# Fitting a nanobody to a Shewanella DUF1801 protein

How does a binder cover a helical surface where small alanines and greasy leucines lie beside charged and hydroxyl-bearing side chains? It has to shield the nonpolar patches without leaving buried polar groups short of partners. The target posing this problem is a DUF1801 domain-containing protein from Shewanella, and the binder is a nanobody with three recognition loops, CDR1 to CDR3. All structures here are computer models, and all binding effects are predictions drawn from them, not measurements.

Target sequence: MKAELSPEIAERIKEYPPAARDRLKFLLVRITATALALGKESVTQALKWGEPSFVVSGGTPVRFGWNPSFPDSVFLYVHCSSRIIDTLREVTPGLTTLHGNRAIELPINLPWPESDIDTFLTLALDYHQRKHLPLLGL

Starting nanobody: QVQLQESGGGLVQAGGSLRLSCAASGTISSIRFMGWYRQAPGKEREFVATIIGGGLTRYADSVKGRFTISRDNAKNTVYLQMNSLKPEDTAVYYCAVILPTDTYIRYWGQGTQVTVSS

Structure prediction before any mutation:
Amino acid sequence: MKAELSPEIAERIKEYPPAARDRLKFLLVRITATALALGKESVTQALKWGEPSFVVSGGTPVRFGWNPSFPDSVFLYVHCSSRIIDTLREVTPGLTTLHGNRAIELPINLPWPESDIDTFLTLALDYHQRKHLPLLGL
Amino acid sequence: QVQLQESGGGLVQAGGSLRLSCAASGTISSIRFMGWYRQAPGKEREFVATIIGGGLTRYADSVKGRFTISRDNAKNTVYLQMNSLKPEDTAVYYCAVILPTDTYIRYWGQGTQVTVSS
């Protein structure tokens, strides 16, 4: 399974600072490893409203955003009705900056809580098997 | 460098149960994902079950409700409890480890044979 950004995404993120581009590349490798662990065959890459979006069969999309109004952060988004952010509030103490029901804020230049990121990605990529379970099966 | 050692395969009658084990050793501090695959004669290797750090699990549809994956973190060992076995579960079962930087599965056990007779 390839962990390379699609040409469409690679072109779009030229407007991002280099550090944010590096975080997206890190995230794609992590998404690929999680997809592999879940027995998925491929990761679909797209732009959704100008933002990189990643999804696997049986999952819900993960979107990545950078915004010049928050230059030191990147954002990971999921669908607001998914209950993923609310579940993370209960179970992942390392994800300290969660916005509403749809976003995780992560620092560009500080270490990420990698095991909590893997938990988030698992919930998103395995979403449809989990969506009816208490705490999404956690 | 990760080494995987599987055990627990064998011959069993349909409806019976087996428990597979897979112990990981070597450079294991970054292991996040452990799982089971199987390969029947003349078929491609297929996903069976995975367990992810923190205890999250996923199962292939063909085994859901019958198989349970679990992990003993102190022993770095994953287990596959297989209940209500059917002849179509006959296969070589492989343990796999996926590191958080892997883009393909590169750490496999040697396999353990499971044979289910009718």
């Amino acid at each position: 399974m390839k962990a390379e950004l699609s040409p469409e995404i690679a072109e779009r993120i030229k407007e991002y600072p280099p550090a944010a581009r590096d975080r997206l590349k890190f995230l794609l490798v992590r998404i690929t490893a999680t997809a592999l662990a879940l027995g998925k065959e491929s990761v679909t890459q797209a732009l959704k409203w100008g933002e990189p979006s990643f999804v696997v069969s049986g999952g819900t999309p993960v979107r990545f955003g950078w915004n010049p109004s928050f230059p030191d952060s990147v954002f990971l988004y999921v669908h607001c009705s998914s209950r993923i952010i609310d579940t993370l509030r209960e179970v992942t103490p390392g994800l300290t900056t969660l916005h509403g029901n749809r976003a995780i804020e992560l620092p560009i230049n500080l270490p990420w809580p990698e095991s909590d990121i893997d938990t988030f990605l698992t919930l998103a990529l395995d979403y449809h098997q989990r969506k009816h379970l208490p705490l999404l099966g956690l | 460098q990760v080494q995987l050692q599987e055990s627990g395969g064998g011959l069993v009658q349909a409806g019976g149960s087996l428990r597979l084990s897979c112990a990981a050793s070597g450079t294991i501090s970054s292991i996040r994902f452990m799982g089971w695959y199987r390969q029947a004669p003349g078929k491609e290797r297929e996903f069976v079950a995975t367990i992810i750090g923190g205890g999250l699990t996923r199962y292939a549809d063909s085994v859901k409700g019958r198989f349970t994956i679990s992990r003993d973190n102190a022993k770095n060992t994953v287990y596959l409890q297989m209940n209500s076995l059917k002849p179509e579960d006959t296969a070589v079962y492989y343990c796999a480890v996926i590191l958080p930087t892997d883009t393909y599965i590169r750490y496999w056990g040697q396999g353990t044979q499971v044979t289910v007779s009718s």

Numbering is sequential along each chain, not by an antibody scheme. Every change is in the nanobody, and each candidate is compared with the reference, the best design up to that point.

## Candidate 1

Problem: Ile52 in CDR2 rests against the target's Leu38 and Thr122. What does Ile52His do to the predicted strength of the complex?

Solution: It weakens it greatly, and the change is dropped. The model finds no reliable pose, so there are no new contacts to examine. In this setting, a polar ring may substitute poorly for the nonpolar contact.

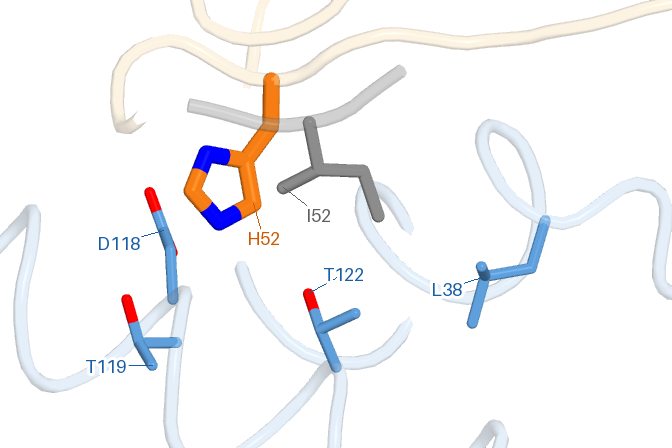
Ile52His near the target's Leu38, Asp118, Thr119 and Thr122, with the old side chain gray, the new one orange and target residues blue. In every panel, a dashed line is a polar contact in that particular model; some don't hold up in repeat predictions, and the text doesn't count them.

## Candidate 2

Problem: Pro100 in CDR3 lies against the target's Arg30. Is predicted binding preserved with Pro100Ile?

Solution: Preserved and greatly improved, making this the reference. Ile100 touches both Arg30 and Ala33 of the target. Nearby, the binder's Tyr104 gains contact with target Thr32 and Ala33 and replaces Thr103 in hydrogen bonding to the target's Met1 backbone. A few other contacts fade, but removing proline's constraint and adding a branched side chain probably lets the loop settle better.

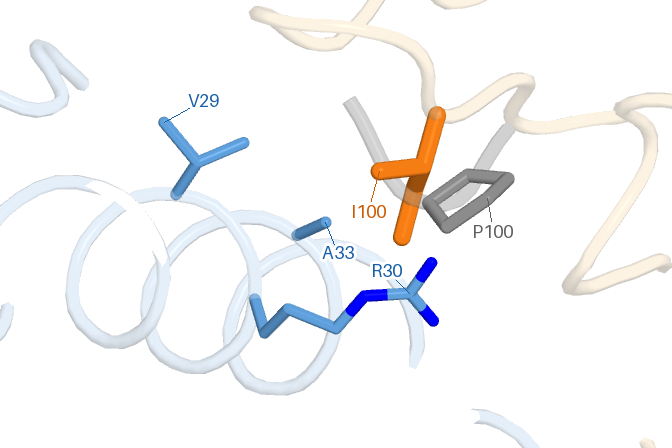
Pro100Ile beside the target's Val29, Arg30 and Ala33.

## Candidate 3

Problem: In CDR2, Gly54 has no steady partner. Arg58 forms a salt bridge with target Asp126, touches target Leu38 and hydrogen bonds to its backbone, and sits near target Lys40. Is Gly54Asn + Arg58Lys a predicted gain or loss?

Solution: Seemingly a gain, and both changes enter the reference. Asn54 hydrogen bonds to target Thr119. Lys58 keeps the salt bridge and trades the backbone bond for one to target Gln129. Either new pairing could help, and their contributions cannot be separated.

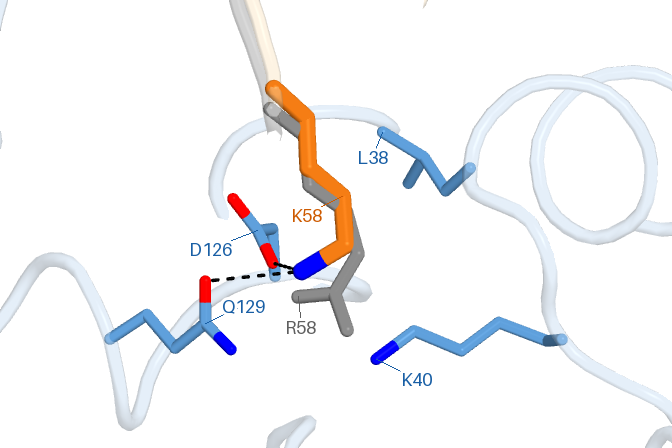
Arg58Lys among the target's Leu38, Lys40, Asp126 and Gln129.

## Candidate 4

Problem: Arg32 in CDR1 forms a salt bridge with target Asp118, close to the like-charged target Arg30. Ile100 covers target Arg30 and Ala33. If Arg32Asn + Ile100Asp were the only difference from the reference, would predicted binding stay the same?

Solution: No, it would fall sharply, so the reference stands. No dependable pose emerges. Removing the salt bridge could hurt, as could placing a charge against alanine, but this pair cannot show which matters.

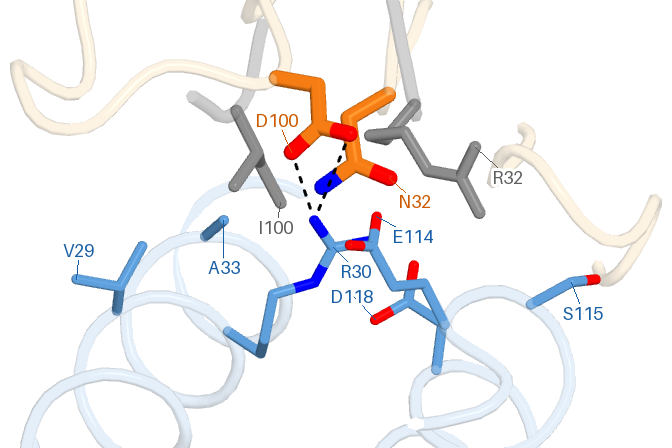
Arg32Asn + Ile100Asp with the target's Arg30, Ala33 and Asp118.

## Candidate 5

Problem: Lys58 pairs with target Asp126 and Gln129, touches target Leu38 and lies near target Lys40. Is Lys58Glu predicted to be better, worse or the same?

Solution: Worse, and it is set aside. Glu58 still touches target Leu38, Asp126 and Gln129, but the salt bridge and hydrogen bond disappear. Facing Asp126 with another negative charge likely costs more than relieving the repulsion from Lys40 saves.

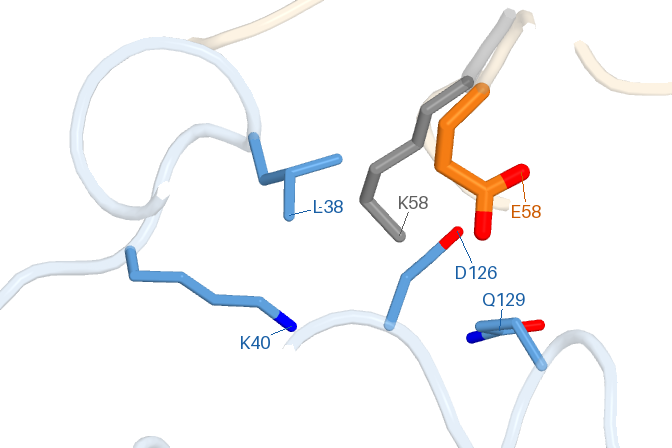
Lys58Glu with the target's Leu38, Lys40, Asp126 and Gln129.

## Candidate 6

Problem: In CDR3, Asp102 only grazes target Val29. Tyr104 spreads across target Ala3, Val29, Thr32, Ala33 and Leu36 and hydrogen bonds to the Met1 backbone. What does Asp102Leu + Tyr104Ser do to the complex's predicted strength?

Solution: It weakens it greatly, and neither change is kept. Leu102 still only grazes Val29, while Ser104 has no steady partner. Losing the aromatic ring is a plausible cause, though the two changes are entangled here.

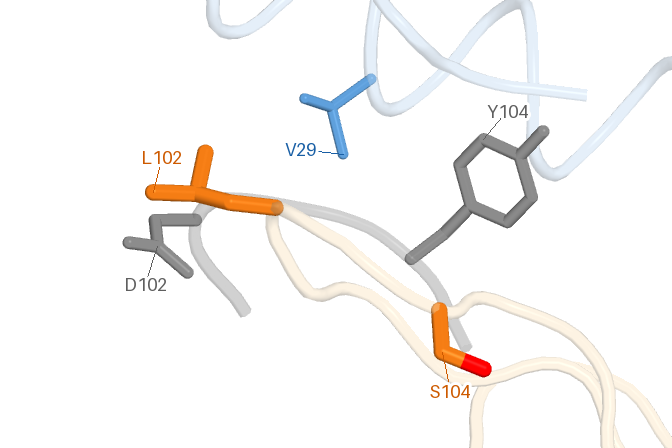
Asp102Leu + Tyr104Ser near the target's Val29, with the old binder laid onto the new pose.

## Candidate 7

Problem: Tyr104 links the target's N-terminus to the helix carrying Val29 through Leu36. Is predicted binding preserved with Tyr104Ser alone?

Solution: No, it is reduced, and tyrosine stays. Ser104 touches only target Ala33, and the binder's Arg106 loses contact with target Leu36. Serine seems too short to cover this patch. The drop is milder than in candidate 6, suggesting that Asp102Leu adds a cost there, which its contacts do not explain.

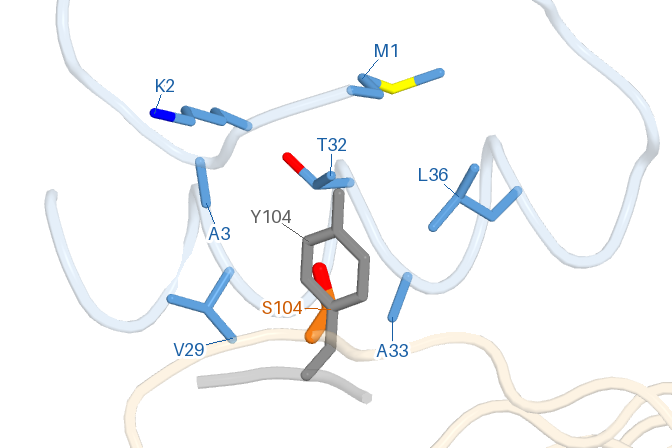
Tyr104Ser against the target's Met1, Ala3, Val29, Thr32, Ala33 and Leu36.

## Candidate 8

Problem: In the current reference, Ile52 touches only Thr122 of the target. Is Ile52His a predicted gain or loss in this setting?

Solution: Seemingly a gain, and it becomes the reference. His52 rests against target Asp118 and hydrogen bonds to it, while the binder's Arg32 gives up its salt bridge there. Asn54 gains hydrogen bonds to target Ser115, including its backbone.

The same change fares badly in candidate 1. Positions 54, 58 and 100 now differ, so histidine's benefit apparently depends on its surroundings, perhaps on a neighbor that extends the polar network.

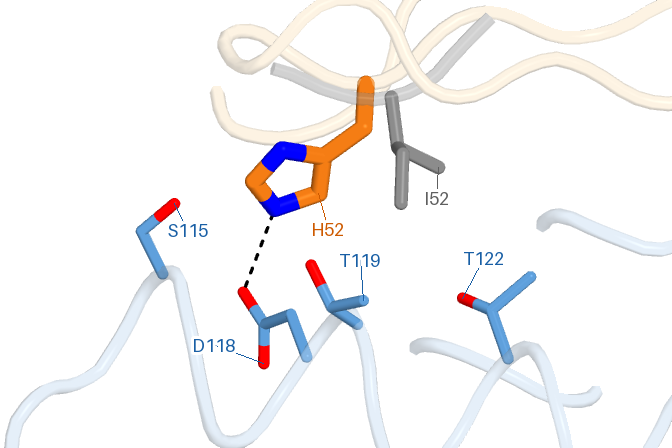
Ile52His with the target's Ser115, Asp118, Thr119 and Thr122.

## Candidate 9

Problem: His52 hydrogen bonds to target Asp118, and Leu56, also in CDR2, nestles against target Thr119, Thr122 and Leu138. With His52Leu + Leu56Ile, would predicted binding stay the same?

Solution: No, it would decrease, so both are dropped. Ile56 keeps leucine's partners, but Leu52 only brushes target Ala37, Leu38 and Thr122. Asn54 loses its bonds to target Ser115, although Arg32 regains its salt bridge. The disrupted polar network is the likely cause.

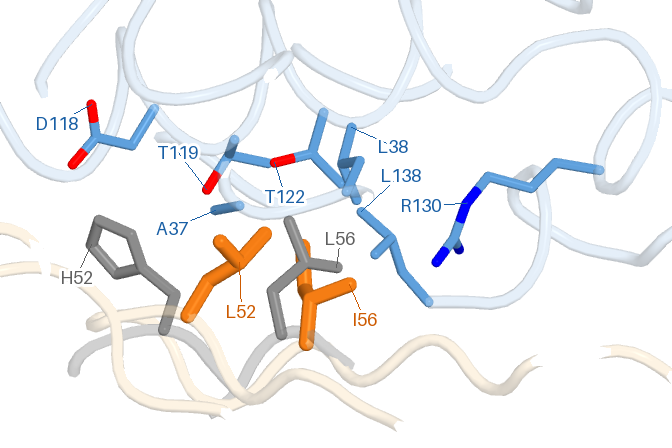
His52Leu + Leu56Ile near the target's Leu38, Asp118, Thr119, Thr122 and Leu138.

## Candidate 10

Problem: His52 has target Asp118 as its partner. Is His52Leu alone predicted to be better, worse or the same?

Solution: Worse, and histidine stays. Leu52 touches target Thr122 but cannot hydrogen bond to Asp118 through its side chain. Again Asn54 loses target Ser115, and the returning Arg32 salt bridge apparently fails to compensate. This change could by itself account for candidate 9.

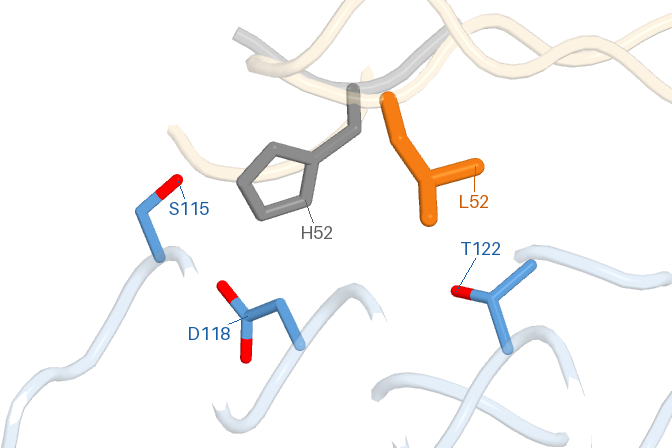
His52Leu with the target's Ser115, Asp118 and Thr122.

## Candidate 11

Problem: Arg32 now sits near the like-charged target Arg30 without a salt bridge. What does Arg32Asn do to the complex's predicted strength?

Solution: Nothing notable, so the reference is unchanged. Asn32 only skims target Arg30 and Asp118. With His52 engaging Asp118, the arginine seems dispensable. This casts suspicion on Ile100Asp in candidate 4, though without proof, because Arg32 still has its salt bridge in that earlier reference.

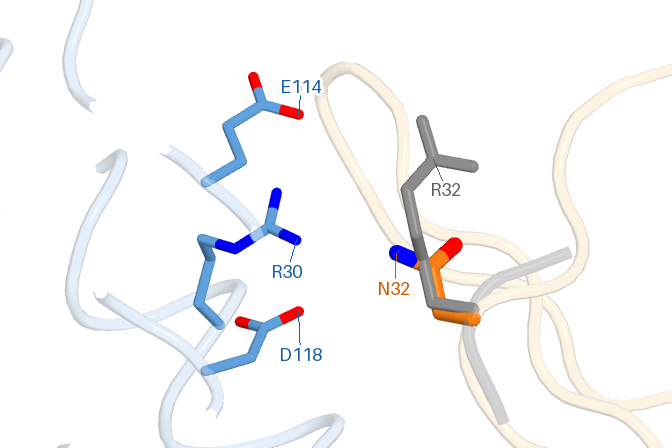
Arg32Asn near the target's Arg30, Glu114 and Asp118.

## Candidate 12

Problem: In CDR3, Ile98 covers target Leu36 and Ala37, and Ile100 covers target Arg30 and Ala33. Is predicted binding preserved with Ile98Thr + Ile100Tyr?

Solution: No, it is severely reduced, and both isoleucines stay. The model cannot place this candidate with confidence. Threonine may offer too little nonpolar surface, or tyrosine may crowd the helix, but neither is tested alone.

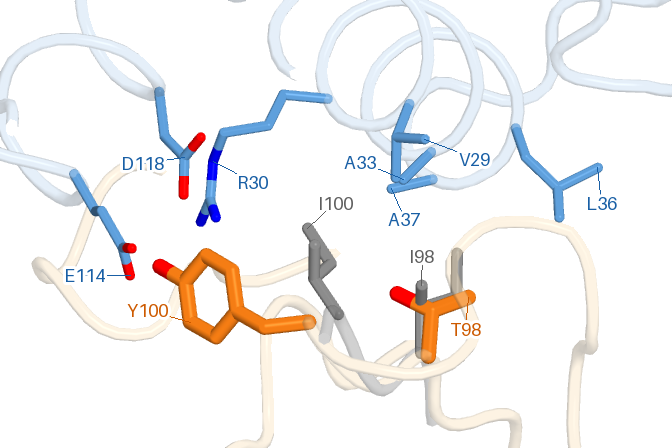
Ile98Thr + Ile100Tyr laid onto the earlier design's pose, near the target's Arg30, Ala33, Leu36 and Ala37.

## Candidate 13

Problem: Tyr59 in CDR2 makes only glancing contact with target Gln129. Is Tyr59Phe a predicted gain or loss?

Solution: Seemingly neither, and it is not adopted. Phe59 makes the same marginal contact, suggesting that the hydroxyl contributes little.

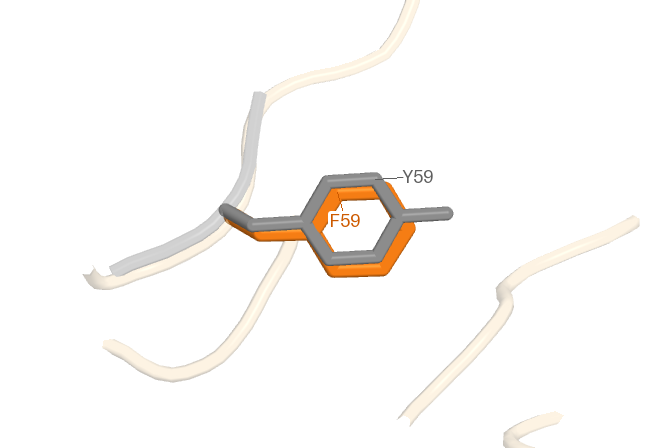
Tyr59Phe, with no target residue close enough to be drawn.

## Candidate 14

Problem: Leu56 touches target Thr119, Thr122 and Leu138, while Tyr59 skirts target Gln129. With Leu56Met + Tyr59Thr, would predicted binding stay the same?

Solution: Yes, about the same, and the reference stands. Met56 keeps leucine's partners and also reaches target Leu123, while Thr59 has no steady contact. Flexible methionine probably fits the same space, and position 59 looks peripheral, though opposing effects could cancel.

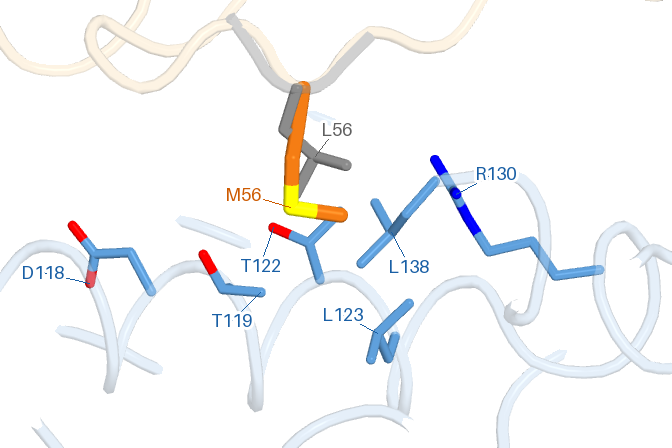
Leu56Met with the target's Thr119, Thr122, Leu123 and Leu138.

## Candidate 15

Problem: Leu56 occupies the space by target Thr119, Thr122 and Leu138. Is Leu56Phe predicted to be better, worse or the same?

Solution: Worse, and leucine stays. Phe56 touches target Thr122 and Arg130 but loses Thr119 and Leu138, and Asn54 lets go of target Ser115. The rigid ring probably fits poorly and disturbs the neighboring loop residues.

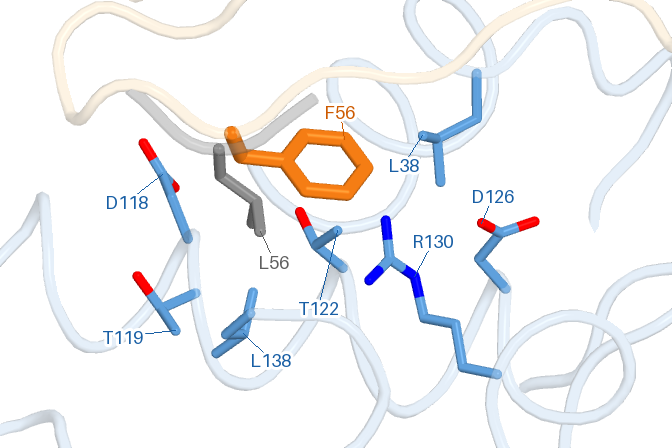
Leu56Phe among the target's Thr119, Thr122, Arg130 and Leu138.

## The resulting design

The best design is candidate 8, carrying Ile52His + Gly54Asn + Arg58Lys + Pro100Ile. It is predicted to bind far better than the starting nanobody, and its interface is modelled with confidence.

Final nanobody: QVQLQESGGGLVQAGGSLRLSCAASGTISSIRFMGWYRQAPGKEREFVATIHGNGLTKYADSVKGRFTISRDNAKNTVYLQMNSLKPEDTAVYYCAVILITDTYIRYWGQGTQVTVSS

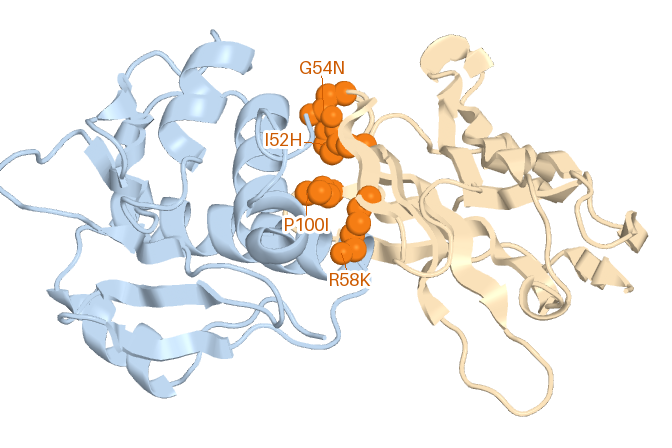
The whole final complex, with the target pale blue, the binder pale orange and side chains that differ from the start as orange spheres.

## What this target wants from a binder

Along the target's Val29 to Ala37 stretch, the predictions favor nonpolar cover from CDR3: isoleucine at binder positions 98 and 100, and tyrosine at 104, which also reaches the Met1 backbone. The binder's Phe33, Tyr37, Phe47 and Thr50 meet the end of that helix, though no candidate tests them.

Along the target's Ser115 to Gln129 stretch, they favor polar partners from CDR2: His52 for Asp118, Asn54 for Ser115 and Thr119, and a positive side chain at 58 for Asp126. Histidine helps only in the context of the other retained changes. Binder position 56 suits leucine and seems to accept methionine, while 32 and 59 appear tolerant in the final design.

The predictions argue against a negative charge at binder position 58, serine at 104, phenylalanine at 56, and leucine at 52 once the polar network is in place. Aspartate or tyrosine at 100, threonine at 98 and leucine at 102 also warrant caution, although each appears only alongside another change.